Designing a minibinder for a Roadblock/LAMTOR2 domain-containing protein

The target is a Roadblock/LAMTOR2 domain-containing protein, and the site is a helical face with a loop beside it. The binder is a 63-residue minibinder that begins without a reliably modelled position on the target. All structures and effects on binding here come from computation rather than measurement, so they may be mistaken.

Target sequence: MTMLSKPERLKSILQNLRISLPELRGAMVATTDGLPIAQAFSDNTDANRVAAMAATALGLGKRINDTLGTGSLNEMSVSGMDGQVFIYSVGAKGVLAVVAPAGTNLGLLHMEARDAAQAVASVL

Starting binder sequence: MSEERREELERILSAFETNLDFHRNLYRYLKAAGADQDIIDFVRERIEDLEAKIADTKAKLAQ

Structure prediction before any mutation:
Amino acid sequence: MTMLSKPERLKSILQNLRISLPELRGAMVATTDGLPIAQAFSDNTDANRVAAMAATALGLGKRINDTLGTGSLNEMSVSGMDGQVFIYSVGAKGVLAVVAPAGTNLGLLHMEARDAAQAVASVL
Amino acid sequence: MSEERREELERILSAFETNLDFHRNLYRYLKAAGADQDIIDFVRERIEDLEAKIADTKAKLAQ
């Protein structure tokens, strides 16, 4: 069997994440330059805008950690009234964004999302 | 170049242009708001990098 392309392997990782956390609104892998590579969203999503926003947020988070001396950025989150966005640094040039509704089990989400981030890093 | 390659480059260009537009708007907002210079410099550096990537992508499309 022919091995899957990088985007197909990334899409598979995102689909597995959604199987583990079926309530997720979606997930995306992008470059730190804001180029979407793979996505798995439940609804119609503007991939370019999500990738741009996630990459920018991660970049700012890295600058915050540098300024405050809190070490290399691992992840960050944005919490709204109706859900949360988690943004993970993945390797040198990757970004994993995960969007969850309000009431998501955050402990489980973090565990599964960190596993997915490690899997994504091994593909990138 | 193949049609597949052209379409891929066009997708890449569209993504970078979206990101550049986002950053240019953010830059104007931050300047007007009197934001910390370190944050303004962060956004300026990203704009410059994106402009270079867009130029490179456009050059490839012209081949």

The target's loop contributes T32, D33, G34, L35 and P36, and its helical face contributes N48, R49, A52, M53, A55, T56, G59, L60, R63 and T67. Each candidate is built from and compared with the best design so far, called the template. Its mutations carry forward only if it becomes the new template.

1. A15Y+F22L is predicted to bind more weakly than the starting design. Both mutations lie in the binder's first helix, one adding an aromatic ring and the other removing one. Neither design can be placed confidently on the target, so contacts offer no explanation.

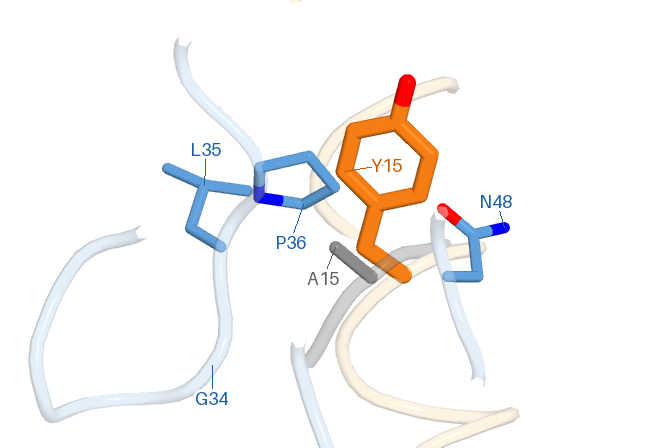
Binder mutation A15Y with target G34, L35, P36 and N48, with the old side chain in gray, the new one in orange and target residues in blue. Each close-up shows one of several predicted models, with close polar atoms joined by dashes; some don't hold up in repeat predictions, and the text doesn't count them.

2. With D21S+D38V, computed binding stays about level. Each binder helix loses a negative charge, but the binder's placement remains uncertain, and the starting design stays the template.

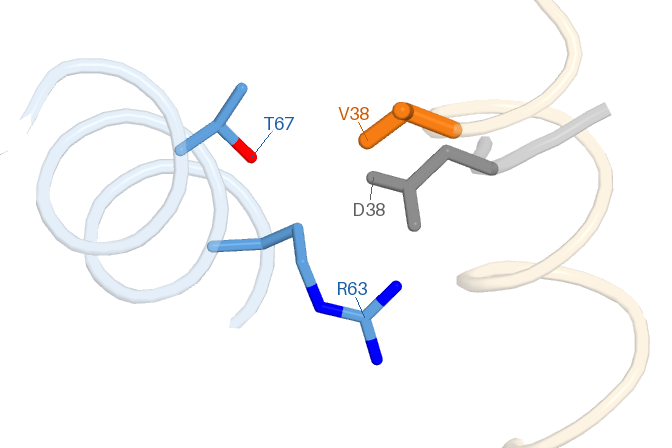
Binder mutation D38V with target R63 and T67.

3. Predicted affinity decreases with A15Y+T18D. These first-helix mutations add bulk and a negative charge, again without a dependable arrangement to interpret. Both candidates containing A15Y have lost ground, which casts suspicion on the tyrosine without isolating it.

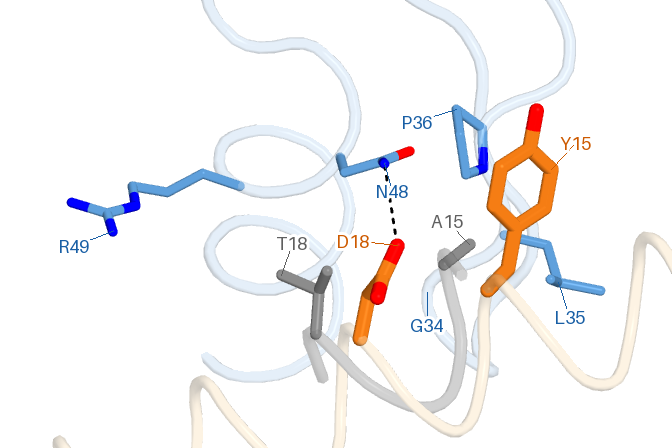
Binder mutations A15Y+T18D with target G34, L35, P36, N48 and R49.

4. F22L alone is expected to give a stronger binder and becomes the template. The binder now takes a definite position, with L22 lightly touching target R49, A52 and M53. Leucine may fit this helical surface more easily than a rigid ring does. Candidate 1 differs from this one only by A15Y, so the tyrosine is the liability there, perhaps because of its size.

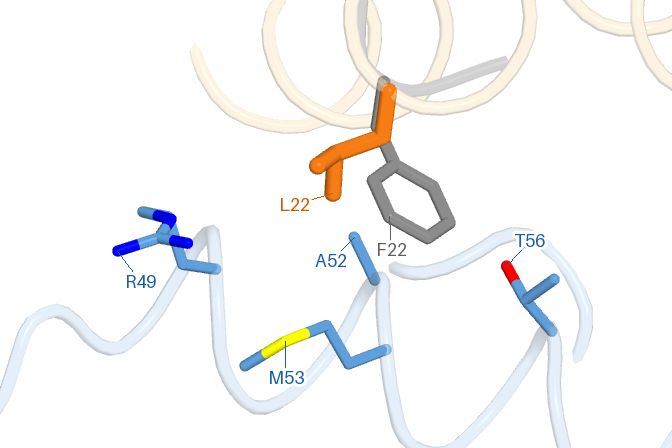
Binder mutation F22L with target R49, A52, M53 and T56.

5. R46P+K53Y leaves predicted affinity essentially unchanged. In the binder's second helix, proline gives up the hydrogen bond from R46 to the backbone of target T32. Y53 still rests against target D33 but lacks the lysine's salt bridge. Elsewhere, binder F16 loses its packing on D33, binder D49 no longer sits near that like charge, and L22 settles against target A52. These gains and losses may cancel.

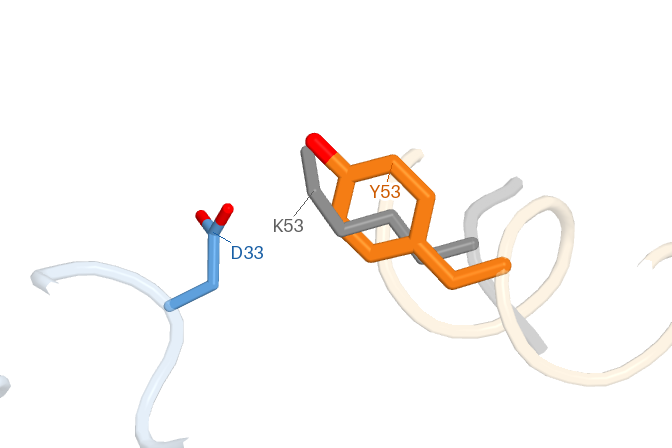
Binder mutation K53Y with target D33.

6. Computed binding goes up with N19A+H23N, the new template. In the first helix, N19 had hydrogen-bonded to the backbone of target D33 and pressed against A52, whereas alanine only grazes both. Binder N23 replaces histidine's packing on target T56 with a hydrogen bond, and L22 now packs against target A52, M53 and T56. The smaller side chains plausibly let the helix seat better, though their separate contributions are unknown.

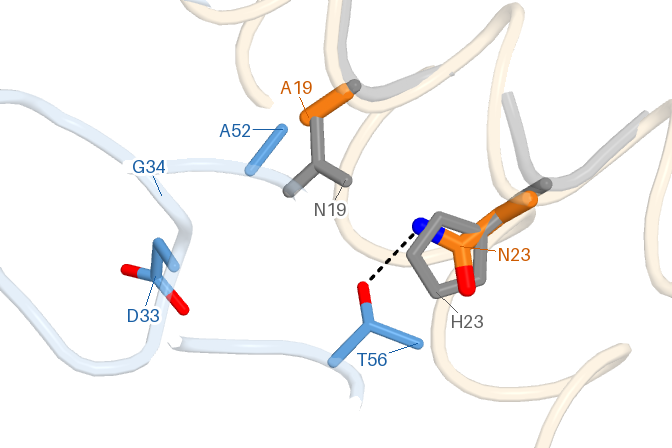
Binder mutations N19A+H23N with target D33, G34, A52 and T56.

7. F16N is predicted to bind far more weakly. In the first helix, F16 only brushes target D33 and L35, and asparagine keeps just the touch on D33. So small a contact change hardly explains so large a drop. The ring may shield the edge of the interface, or asparagine, a poor helix former, may unsettle the binder.

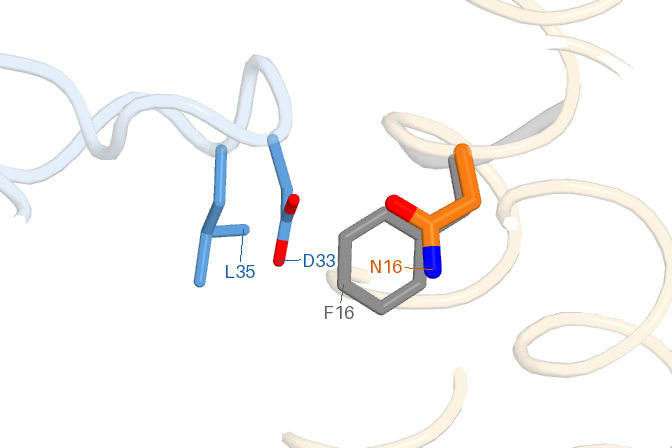
Binder mutation F16N with target D33 and L35.

8. For E10Q+F16Y, computed binding is about the same as the template's. Binder position 10, in the first helix, has no lasting target contact with either side chain. Y16 skims target D33 and, like N16, misses L35. This suggests that the character of the side chain matters more than that particular contact.

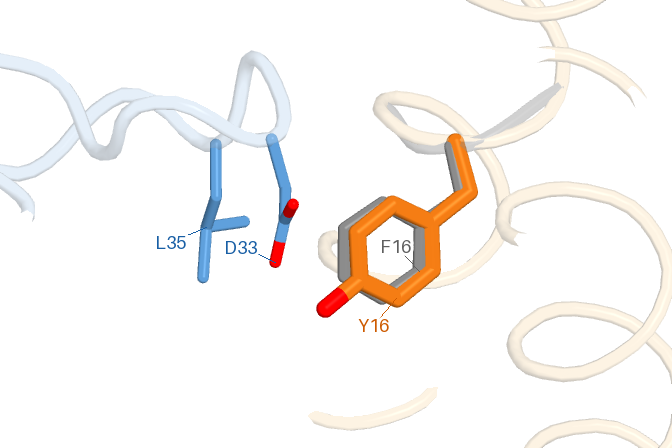
Binder mutation F16Y with target D33 and L35.

9. The L22F+D38W candidate is expected to be a weaker binder. F22 covers the same target residues as leucine: A52, M53 and T56. In the second helix, W38 lies against target L60 and R63 but forfeits the salt bridge and backbone hydrogen bond that D38 made with R63. Binder R46 gains packing and a hydrogen bond at target T56, apparently too little to compensate. The lost charge pair is a plausible cause, but this candidate also reverses the helpful F22L.

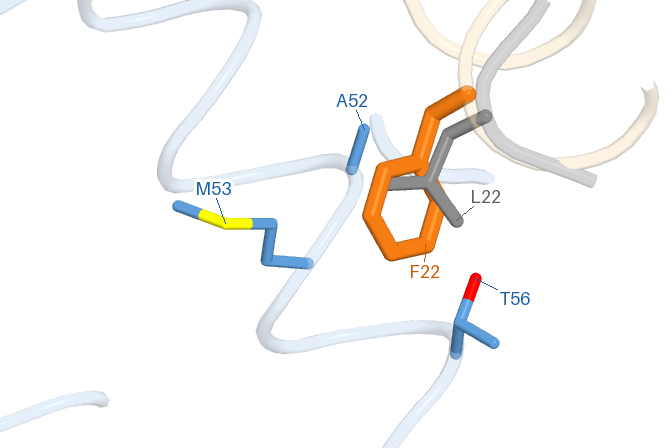
Binder mutation L22F with target A52, M53 and T56.

10. With N23Q, predicted affinity decreases. Both amides hydrogen-bond to target T56, so the contacts do not distinguish them. Glutamine's extra methylene may make it too long for the space or more costly to hold still.

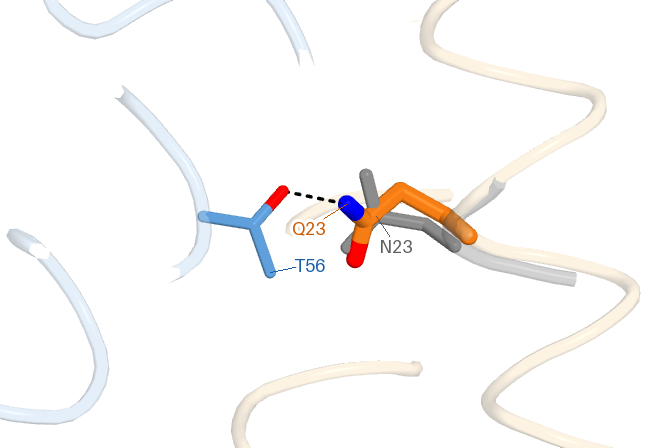
Binder mutation N23Q with target T56.

11. F16Y+Q37P is predicted to bind more tightly and becomes the template. Y16 retains phenylalanine's light contact with target D33 and L35, while binder position 37 has no stable target contact before or after. The interface therefore shows no clear cause. Proline might steady the beginning of the second helix, an idea consistent with the neutral result of candidate 8, but neither mutation is tested alone.

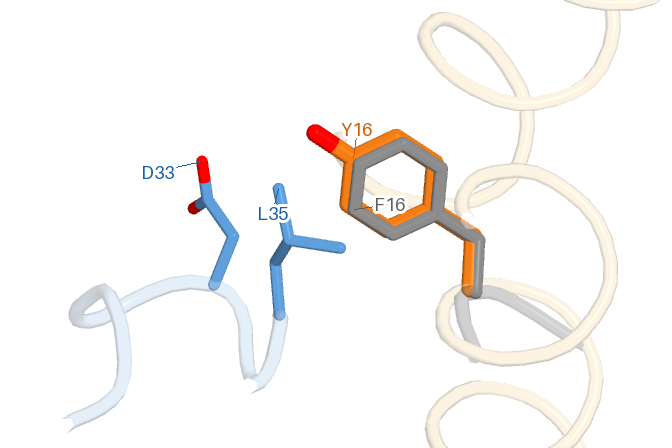
Binder mutation F16Y with target D33 and L35.

12. Computed binding goes down with Y16R+R46N. R16 gains a salt bridge to target D33, but N46 loses arginine's hydrogen bond to the target T32 backbone and merely grazes T56. Binder A15 also stops packing against target L35. A new charge pair seems unable to repay the combined loss of ring, hydrogen bond and packing, and either mutation could be responsible.

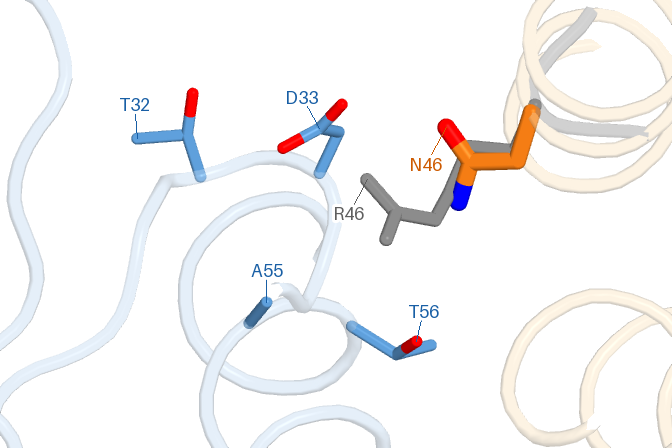
Binder mutation R46N with target T32, D33, A55 and T56.

13. N23E+F42D is expected to make a far weaker binder. E23 keeps the hydrogen bond to target T56 and adds packing. In the second helix, D42 exchanges the ring's contacts with target G59, L60 and R63 for a salt bridge to R63. Meanwhile, binder D38 and E45 lose their salt bridges to that arginine, and D38 loses its backbone hydrogen bond too. Uncovering a nonpolar patch and disrupting this network could explain the drop, although the new charge at 23 may contribute.

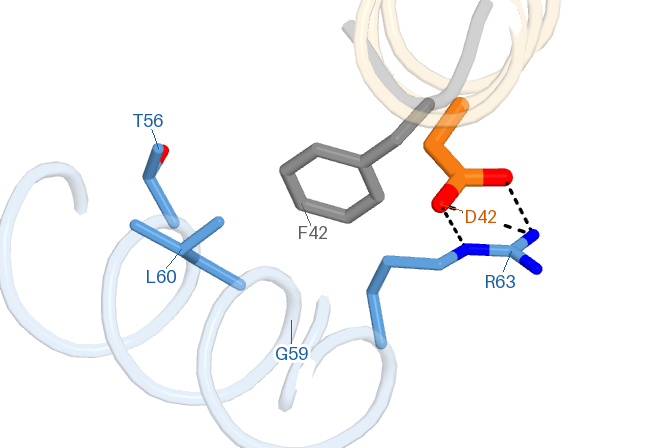
Binder mutation F42D with target T56, G59, L60 and R63.

14. S14A+K31R makes no appreciable difference to predicted affinity. In the first helix, alanine reduces serine's hydrogen bond with target N48 to a glancing contact, and position 31 has no steady target partner either way. That hydrogen bond appears dispensable.

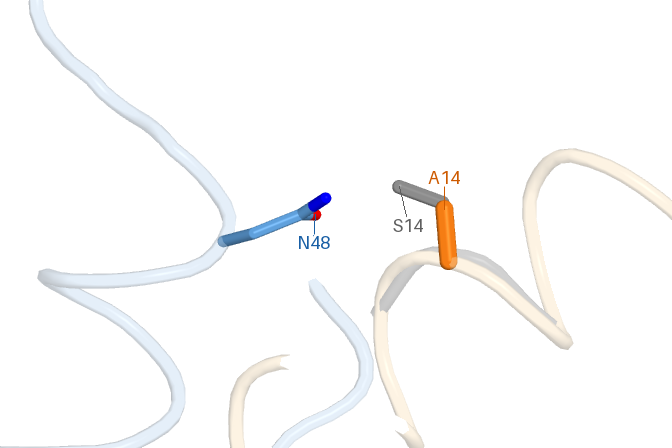
Binder mutation S14A with target N48.

15. Predicted affinity increases with S14A+V43A, which becomes the template. A14 again just brushes target N48, while neither valine nor alanine at second-helix position 43 holds a target contact. The contacts do not account for the gain. Alanine favors helices and may improve the binder's own structure. Comparison with candidate 14 points toward V43A without isolating it.

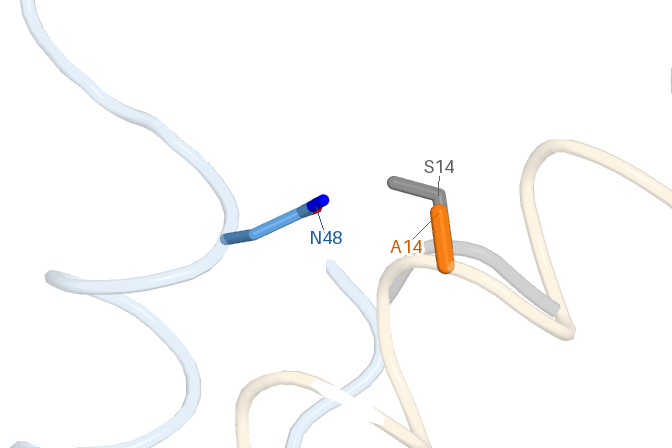
Binder mutation S14A with target N48.

16. A14T leaves computed binding about where it was, and the template stands. Threonine touches target N48 as lightly as alanine does, and its hydroxyl does not restore serine's hydrogen bond.

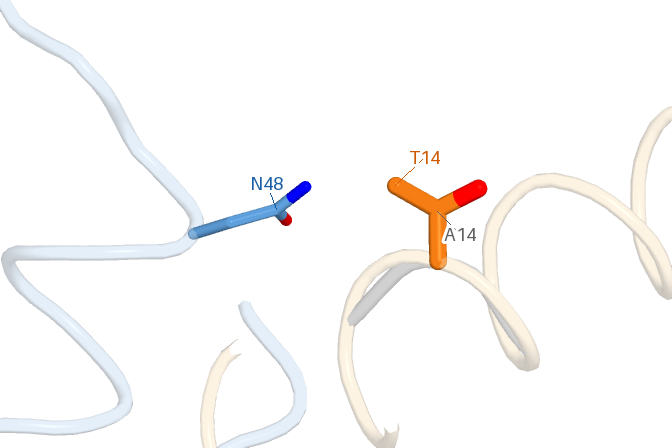
Binder mutation A14T with target N48.

The best design overall is candidate 15, which carries S14A+F16Y+N19A+F22L+H23N+Q37P+V43A. It is predicted to bind far more tightly than the starting design, and its interface is modelled with confidence.

Final binder sequence: MSEERREELERILAAYETALDLNRNLYRYLKAAGADPDIIDFARERIEDLEAKIADTKAKLAQ

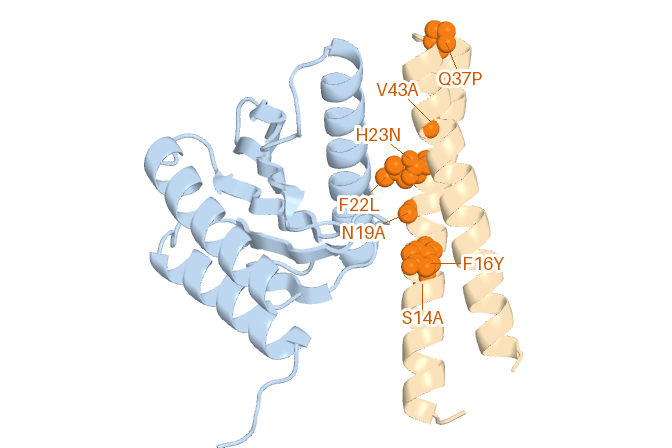
The whole final complex, with the target in pale blue, the binder in pale orange and side chains that differ from the start as orange spheres.

The predictions favor a binder with a nonpolar center and polar contacts around it. Binder L22 covers target A52, M53 and T56, while F42 lies across T56, G59, L60 and R63, and I39 adds packing on L60. Along the first helix, I12 and a small A15 meet target L35, and T18 rests on target N48 and R49. The short amide of binder N23 hydrogen-bonds to target T56. Acidic binder residues D38 and E45 pair with target R63, and D38 also hydrogen-bonds to T67. At the target's loop, basic binder residues R46 and K53 engage the T32 backbone and D33 respectively, although replacing both can be tolerated.

The predictions also favor an aromatic residue at binder position 16, and the best design has alanine at 14, 19 and 43 and proline at 37, each adopted as part of a pair. They argue against tyrosine at 15, asparagine at 16, phenylalanine at 22 and glutamine at 23. With less certainty, since those mutations came in pairs, they discourage removing the acid at 38 or trading the ring at 16 or 42 for a salt bridge.